# Designing an antibody against a bacterial DUF600 family protein

This site on a bacterial DUF600 family protein mixes acidic side chains with a histidine, arginines and hydrophobic residues, mostly on loops. A binder has to cover the greasy surfaces while offering partners to any polar groups it takes out of water.

Target sequence: MTSPKDEIVFQIGNLIGQAANASVEHWDYAGFMFDTASKGGSSYLYTDGIRGSLETGNIRRELRQSFLRLRDLTQIAGDDPWIRCLAMIRFEDRALRMLFEFDDKSRWEIGPTNARDAYRIIVGDAFPEDFQ

Starting antibody Fv: VH: QVQLQQSDAELVKPGASVKISCKASGYKFTKFSMHWAKQKPEQGLEWIGYIYPLSGVTKYNEKFKGKATLTADKSSSTAYMQLNSLTSEDSAVYFCKRGPIDHWGQGTTLTVSS VL: DIQMTQSPASLSVSVGETVTITCRASENIEDNVAWYQQKQGKSPQLLVYAASLLGDGVPSRFSGSGSGTQYSLKINSLQSEDFGSYYCQHYDIEQATFGGGTRLEIK

Here is the predicted structure of the unmutated complex.
Amino acid sequence: MTSPKDEIVFQIGNLIGQAANASVEHWDYAGFMFDTASKGGSSYLYTDGIRGSLETGNIRRELRQSFLRLRDLTQIAGDDPWIRCLAMIRFEDRALRMLFEFDDKSRWEIGPTNARDAYRIIVGDAFPEDFQ
Amino acid sequence: QVQLQQSDAELVKPGASVKISCKASGYKFTKFSMHWAKQKPEQGLEWIGYIYPLSGVTKYNEKFKGKATLTADKSSSTAYMQLNSLTSEDSAVYFCKRGPIDHWGQGTTLTVSS
Amino acid sequence: DIQMTQSPASLSVSVGETVTITCRASENIEDNVAWYQQKQGKSPQLLVYAASLLGDGVPSRFSGSGSGTQYSLKINSLQSEDFGSYYCQHYDIEQATFGGGTRLEIK
Repeated sequence: MTSPKDEIVFQIGNLIGQAANASVEHWDYAGFMFDTASKGGSSYLYTDGIRGSLETGNIRRELRQSFLRLRDLTQIAGDDPWIRCLAMIRFEDRALRMLFEFDDKSRWEIGPTNARDAYRIIVGDAFPEDFQ
Repeated sequence: QVQLQQSDAELVKPGASVKISCKASGYKFTKFSMHWAKQKPEQGLEWIGYIYPLSGVTKYNEKFKGKATLTADKSSSTAYMQLNSLTSEDSAVYFCKRGPIDHWGQGTTLTVSS
Repeated sequence: DIQMTQSPASLSVSVGETVTITCRASENIEDNVAWYQQKQGKSPQLLVYAASLLGDGVPSRFSGSGSGTQYSLKINSLQSEDFGSYYCQHYDIEQATFGGGTRLEIK
């Protein structure tokens, strides 16, 4: 019997994986960074270290609701909840990594000053063993 | 040190087929796509296509669909390009390349003559 | 399909001069541009990727710039070893496209 948290984690993974499969024929990594302040975030798709477009429009509402549900299920009484979550799937072995940030509002923030490092920042955090 | 070692130059007759190999070493063969390019003397580079060895997914420049077939053998870390129905227009140097950006093979010269 | 228009097709210049080679893409390619140098009889060598990032070991006299549909390679204070052919390349997950090339010759 899987826990409600496990069920939500699997659903987030399935949504991202299916969006990635619909976006390109081959991908190495796909993921989503959810930001609680905006109740949204950024999608990621990588092949050969090149960023592609992860088409999430049809699933964005369900994805948001799943991340918010995950936040509720991971909340520990008396502690602050996480403020950012990075979910990343590696195609090679279907590994799903979930990383939670509780304090740094800028973690995984990608903009003009660091866009060229986005692959290392995002995928490097989720799968650091692939960057050794 | 990434190395891509291509097969030797080929001299073939029109109408024949040829299979050029590209043996990879110094990295995990299944982690990267393998690209192929054509260069005729005094002309530029043309992208032929790629294969991703892990999944077998291929993509071809429309110009080379039906002319080139890309395959990969994971057990030997070797990518292959077969060129069919050869004509003099296929005489060129062919390169393999790891991924979209860098690490080129040394090139394989193909000469098609009667 | 993306088209890359490279200019000029050839240049005749002297050592010490500054050279600019340009590529125009048929649509916005979001900095997915590489530049290569090729000496006669050799494989191409990476100079620049992601429009402006120098490849490993590439001298700082080479620089890339541009955005959107317009991209440039600049060679400051040309050296004798810089003569050869230069190519731009667009790349993405689905395809790659080379520019027509620029032959850089000694004056």

Antibody residues are labelled heavy or light and numbered sequentially along each chain. All structures and binding effects described here are computed predictions, not experimental results. Each design is compared with the reference, the best design up to that point.

## Design 1

Q: What happens with heavy Ser55His, heavy Pro100Ala and light Ile93Leu?

A: The design is a far poorer predicted binder. In the reference, heavy Ser55 hydrogen-bonds to target His26, heavy Pro100 rests against target Asp48 and Ile50, and light Ile93 covers target Val24, Thr47 and Ile50. The edited antibody has no reliable modelled placement, so its contacts are unknown and no single edit can be blamed.

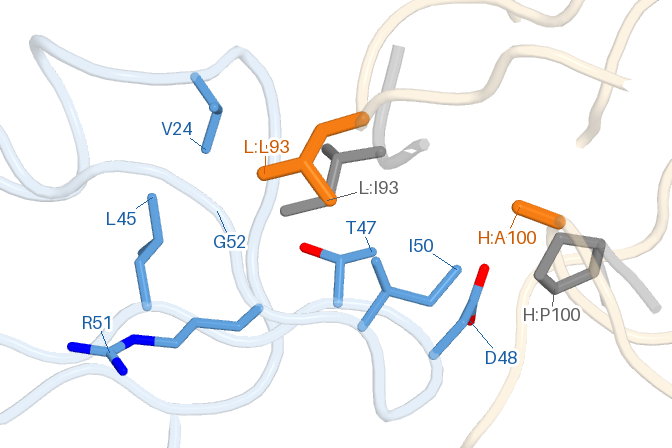
Light Ile93Leu and heavy Pro100Ala near target Val24, Thr47, Asp48 and Ile50, with old side chains gray, new ones orange and target residues blue. Only one of the repeated predictions is pictured each time, with dashes for its possible hydrogen bonds; some don't hold up in repeat predictions, and the text doesn't count them.

## Design 2

Q: How do heavy Lys31Arg, Tyr52His and Pro100Ala fare with light Ile93Pro?

A: The combination ranks worse. In the reference, heavy Lys31 forms salt bridges with target Glu92 and Asp130, and heavy Tyr52 lies against target His26 and Asp48. Arginine keeps the positive charge, but removing one proline and adding another may reshape both CDR3 loops beside target Ile50. The new pose is too uncertain to confirm this.

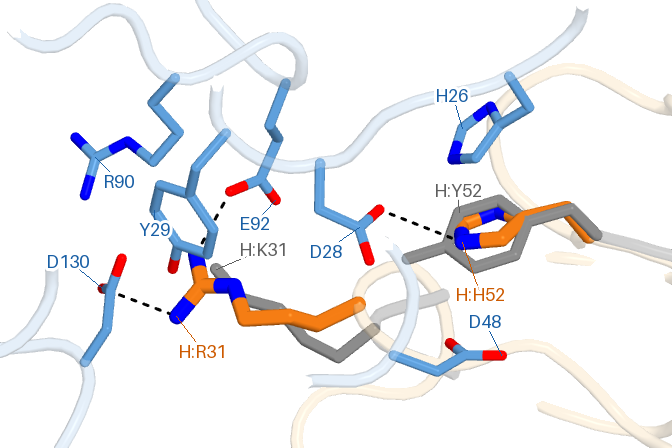
Heavy Lys31Arg and Tyr52His with target His26, Asp48, Glu92 and Asp130.

## Design 3

Q: What follows from heavy Leu54Val and Ser55Arg with light Ile93Met and Glu94Asn?

A: The design comes out far behind in the prediction, with no dependable pose. Valine shortens heavy Leu54, which leans on target Glu92, and a long arginine replaces the serine bonded to target His26. Light Ile93 loses its branched shape, while light Glu94 only grazes target Val24 to begin with. Disturbing several close fits at once is a plausible cause.

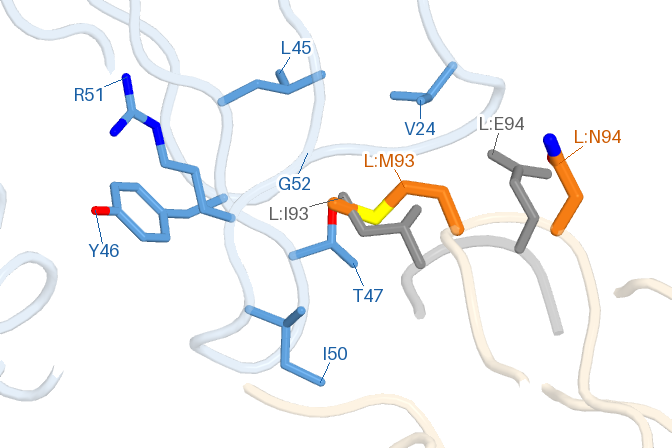
Light Ile93Met and Glu94Asn with target Val24, Leu45, Thr47 and Ile50.

## Design 4

Q: What is the effect of heavy Lys31His, Tyr52Arg, Leu54Ala and Pro100Tyr?

A: Together they are predicted to be very damaging. Mostly neutral histidine is unlikely to reproduce the salt bridges of heavy Lys31, and alanine offers target Glu92 less surface than leucine. The other two edits alter side chains that meet target Asp48. These are inferences, since the new complex cannot be placed with confidence.

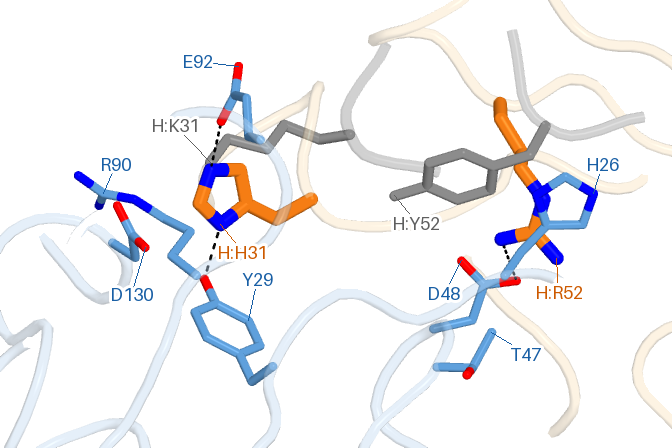
Heavy Lys31His and Tyr52Arg with target His26, Asp48, Glu92 and Asp130.

## Design 5

Q: What does heavy Pro100Leu do alone?

A: It ranks far worse, and the starting design remains the reference. The proline's contacts with target Asp48 and Ile50 give way to an uncertain pose. Since leucine is also hydrophobic, proline's compact ring or its restraint on the CDR-H3 backbone probably matters more than greasiness.

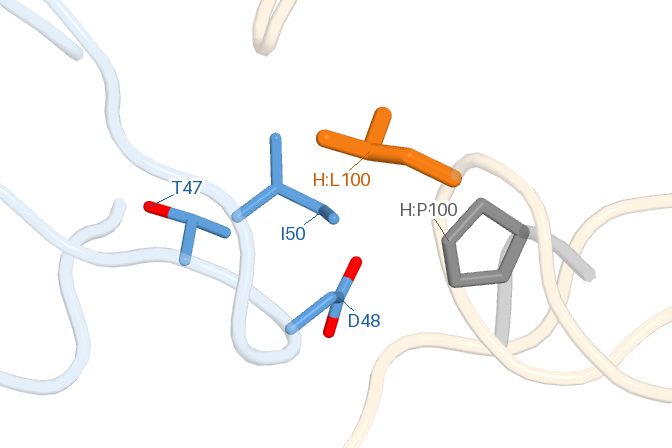
Heavy Pro100Leu with target Thr47, Asp48 and Ile50.

## Design 6

Q: How do heavy Lys28Thr and Tyr52His fare with light Leu53Phe and Asp92Ser?

A: The design is a better predicted binder and becomes the reference, with all four edits carried forward. Where heavy Tyr52 lies against target His26 and Asp48, histidine stays against His26 and hydrogen-bonds to both His26 and Asp28 of the target. Its smaller ring, able to donate and accept hydrogen bonds, may suit this polar spot.

Light Phe53 meets target Arg116, as leucine does. Heavy Thr28 gives up a salt bridge to target Glu92, and light Ser92 loses a faint touch on target Ile50. The histidine is a likely contributor, but its effect is not isolated.

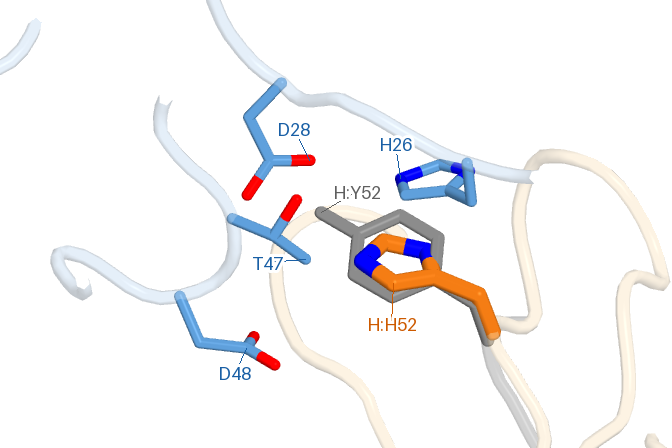
Heavy Tyr52His with target His26, Asp28, Thr47 and Asp48.

## Design 7

Q: What happens with heavy His52Arg plus light Asp31Ser, Tyr91Phe and Ile93Glu?

A: This is a much poorer predicted binder, and its pose is unresolved. The edits remove the histidine bonded to target His26 and Asp28, the light Asp31 charge that pairs with target Arg116 in this reference, and the hydroxyl of light Tyr91, a residue resting on target Ile50. Glutamate also brings charge to the position covering target Val24 and Ile50, which is probably costly.

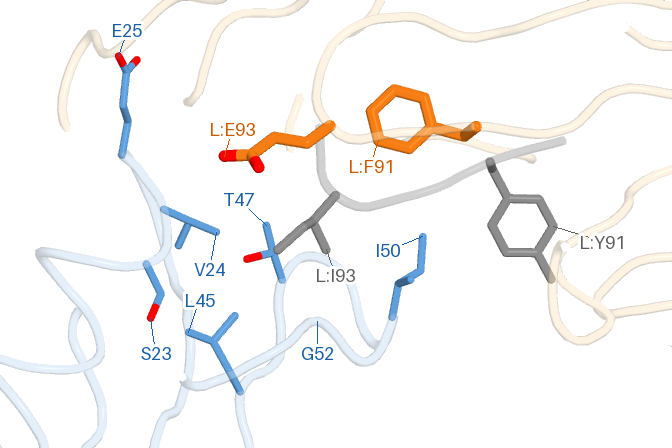
Light Ile93Glu and Tyr91Phe, overlaid on the reference pose, with target Val24, Thr47 and Ile50.

## Design 8

Q: What is the effect of heavy Met34Ile?

A: It is predicted to be tolerated, ranking about the same, and is not kept. Neither side chain makes a lasting contact with the target, which is consistent with a neutral swap between hydrophobic residues.

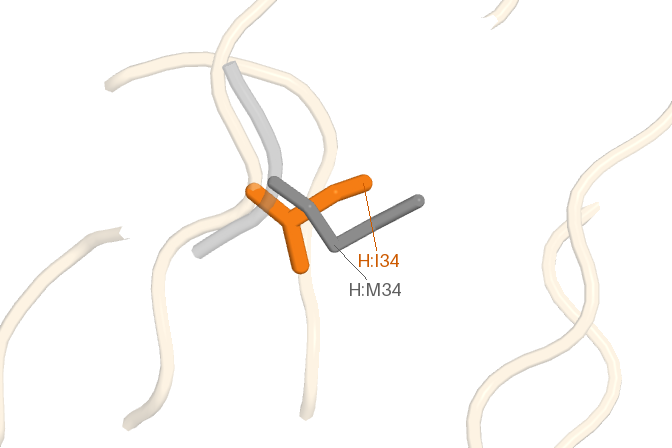
Heavy Met34Ile, with no target residue near enough to draw.

## Design 9

Q: What does light Glu94Lys do alone?

A: It comes out ahead in the prediction and joins the reference. Glutamate only brushes target Ser23 and Val24, whereas lysine donates a hydrogen bond to the Ser23 backbone. Elsewhere, heavy Lys59 gains packing and a salt bridge with target Glu25, and light Ile93 reaches target Leu45. Reversing the charge may let the antibody settle closer to this acidic stretch.

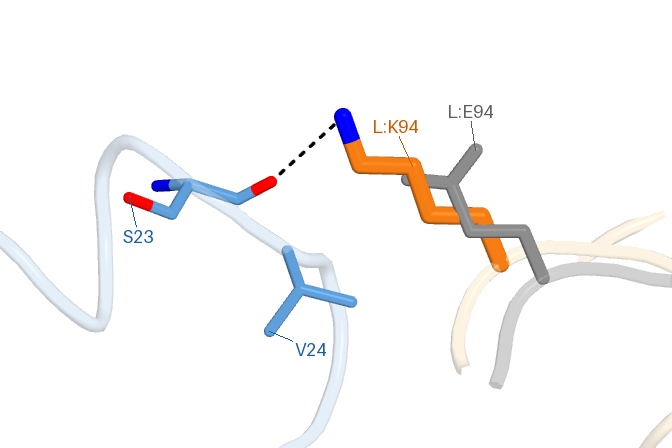
Light Glu94Lys with target Ser23 and Val24.

## Design 10

Q: How does light Ile93Trp fare?

A: It ranks far worse. In the reference, isoleucine nestles among target Val24, Leu45, Thr47, Ile50 and Gly52, while tryptophan yields no trustworthy pose. This patch seems to need a particular shape, and extra hydrophobic bulk does not substitute for it.

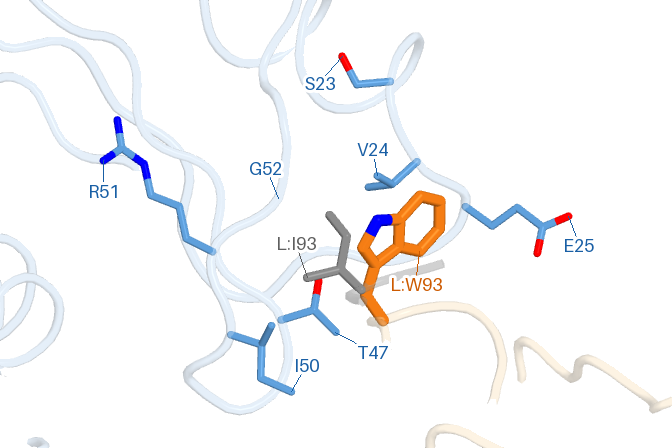
Light Ile93Trp with target Val24, Thr47, Ile50 and Gly52.

## Design 11

Q: What follows from heavy Ser55Asn and Pro100Ser with light Phe53Tyr and Ile93Tyr?

A: The set is predicted to be strongly damaging. Heavy Asn55 loses serine's hydrogen bond to target His26 and only skims that residue and target Phe91. Heavy Ser100 hardly reaches target Asp48 and Ile50. Light Tyr93 keeps target Val24, Leu45 and Gly52 but loses Thr47 and Ile50, and light Lys94 releases the target Ser23 backbone. Although light Tyr53 still meets target Arg116, the modelled interface loosens in several places.

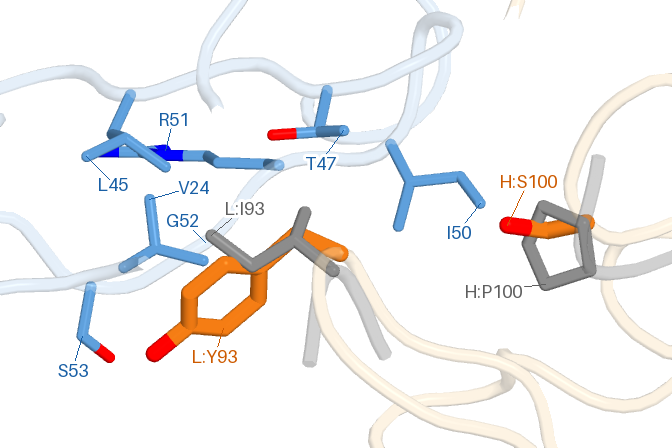
Light Ile93Tyr and heavy Pro100Ser with target Val24, Leu45, Thr47, Ile50 and Gly52.

## Design 12

Q: What happens with heavy Phe32Trp plus light Asp31Asn and Ala96Val?

A: The design ranks better, and all three edits enter the reference. Heavy Phe32 scarcely reaches target Asp48, whereas the larger tryptophan lies against it. Neither light position holds a steady target contact just before or after the edits, and heavy Pro100 loses its contact with target Ile50. Fuller coverage of target Asp48 may explain the gain, though the light edits could act indirectly.

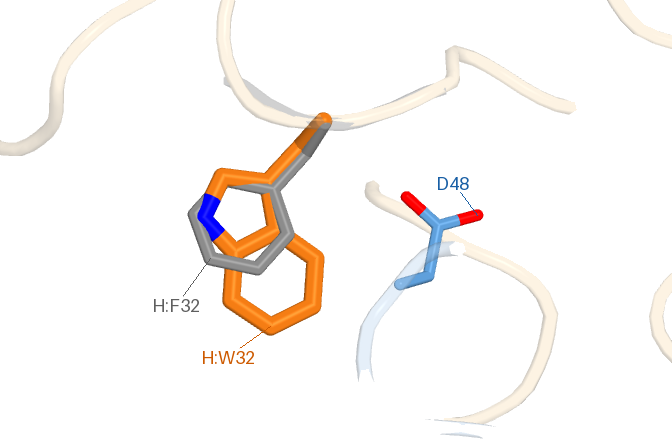
Heavy Phe32Trp with target Asp48.

## Design 13

Q: How do heavy His52Arg and Pro100Met fare with light Phe53Trp and Tyr91Trp?

A: They come out far behind in the prediction. Longer or bulkier side chains replace those meeting target His26, Asp48, Arg116 and Ile50, respectively. Crowding, loss of the histidine's hydrogen bond and a freer CDR-H3 are all possible causes, but there is no reliable pose to distinguish them.

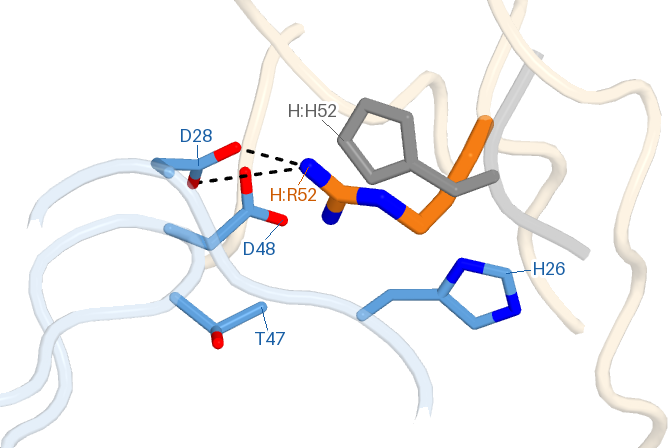
Heavy His52Arg with target His26, Asp28, Thr47 and Asp48.

## Design 14

Q: What is the effect of heavy Leu54Met and Pro100Val with light Phe53Leu and Tyr91Gly?

A: The result is a far poorer predicted binder, with no settled placement. In the reference, heavy Leu54 fits against target Phe91 and Glu92, and light Phe53 against target Arg116. Both positions stay hydrophobic, so losing the proline at target Asp48 and the whole tyrosine side chain at target Ile50 seems the likelier cause.

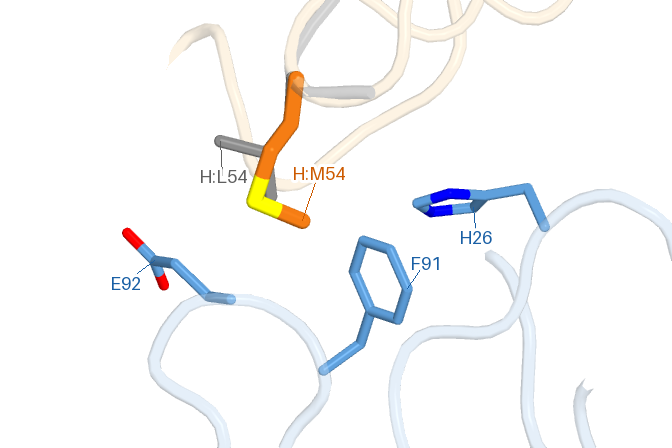
Heavy Leu54Met with target His26, Phe91 and Glu92.

## The best design

Design 12 is the best overall, a far better predicted binder than the start, with a confidently modelled interface. It carries heavy Lys28Thr, Phe32Trp and Tyr52His, and light Asp31Asn, Leu53Phe, Asp92Ser, Glu94Lys and Ala96Val.

Final sequence: VH: QVQLQQSDAELVKPGASVKISCKASGYTFTKWSMHWAKQKPEQGLEWIGYIHPLSGVTKYNEKFKGKATLTADKSSSTAYMQLNSLTSEDSAVYFCKRGPIDHWGQGTTLTVSS VL: DIQMTQSPASLSVSVGETVTITCRASENIENNVAWYQQKQGKSPQLLVYAASFLGDGVPSRFSGSGSGTQYSLKINSLQSEDFGSYYCQHYSIKQVTFGGGTRLEIK

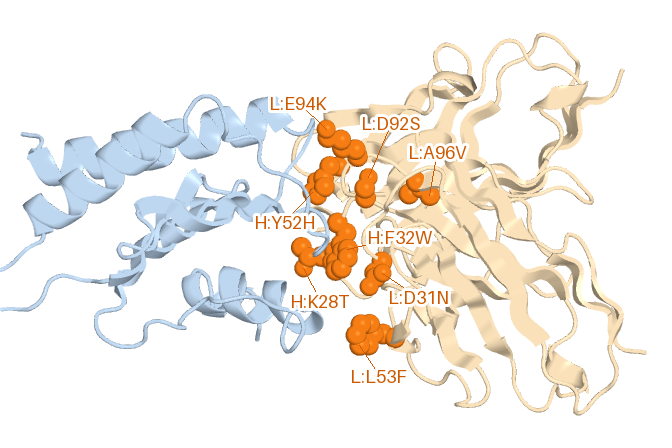
The whole final complex, with the target pale blue, the binder pale orange and side chains that differ from the start as orange spheres.

## What this target wants

Around target Asp48, the predictions favor rigid proline at heavy 100, hydrogen-bonding serine at heavy 33 and, with less certainty, tryptophan at heavy 32. Target Ile50 is covered by heavy Ile101, aromatic light Tyr91 and branched light Ile93, which also reaches target Val24 and Leu45.

At target His26, the favored partners are compact hydrogen-bonding residues, heavy His52 and Ser55, flanked by aliphatic heavy Leu54 and Val57. Lysines at heavy 31 and 59 pair with target Glu92 and Glu25, while light Phe53 lies against target Arg116. Lysine at light 94, bonded to the target Ser23 backbone, is the only edit predicted to be advantageous in isolation.

The predictions argue most directly against leucine at heavy 100 and tryptophan at light 93, and every design that changes either position ranks worse. On the weaker evidence of combined edits, they also favor avoiding arginine at heavy 52 and leaving heavy Lys31, Leu54 and Ser55 and light Tyr91 unchanged.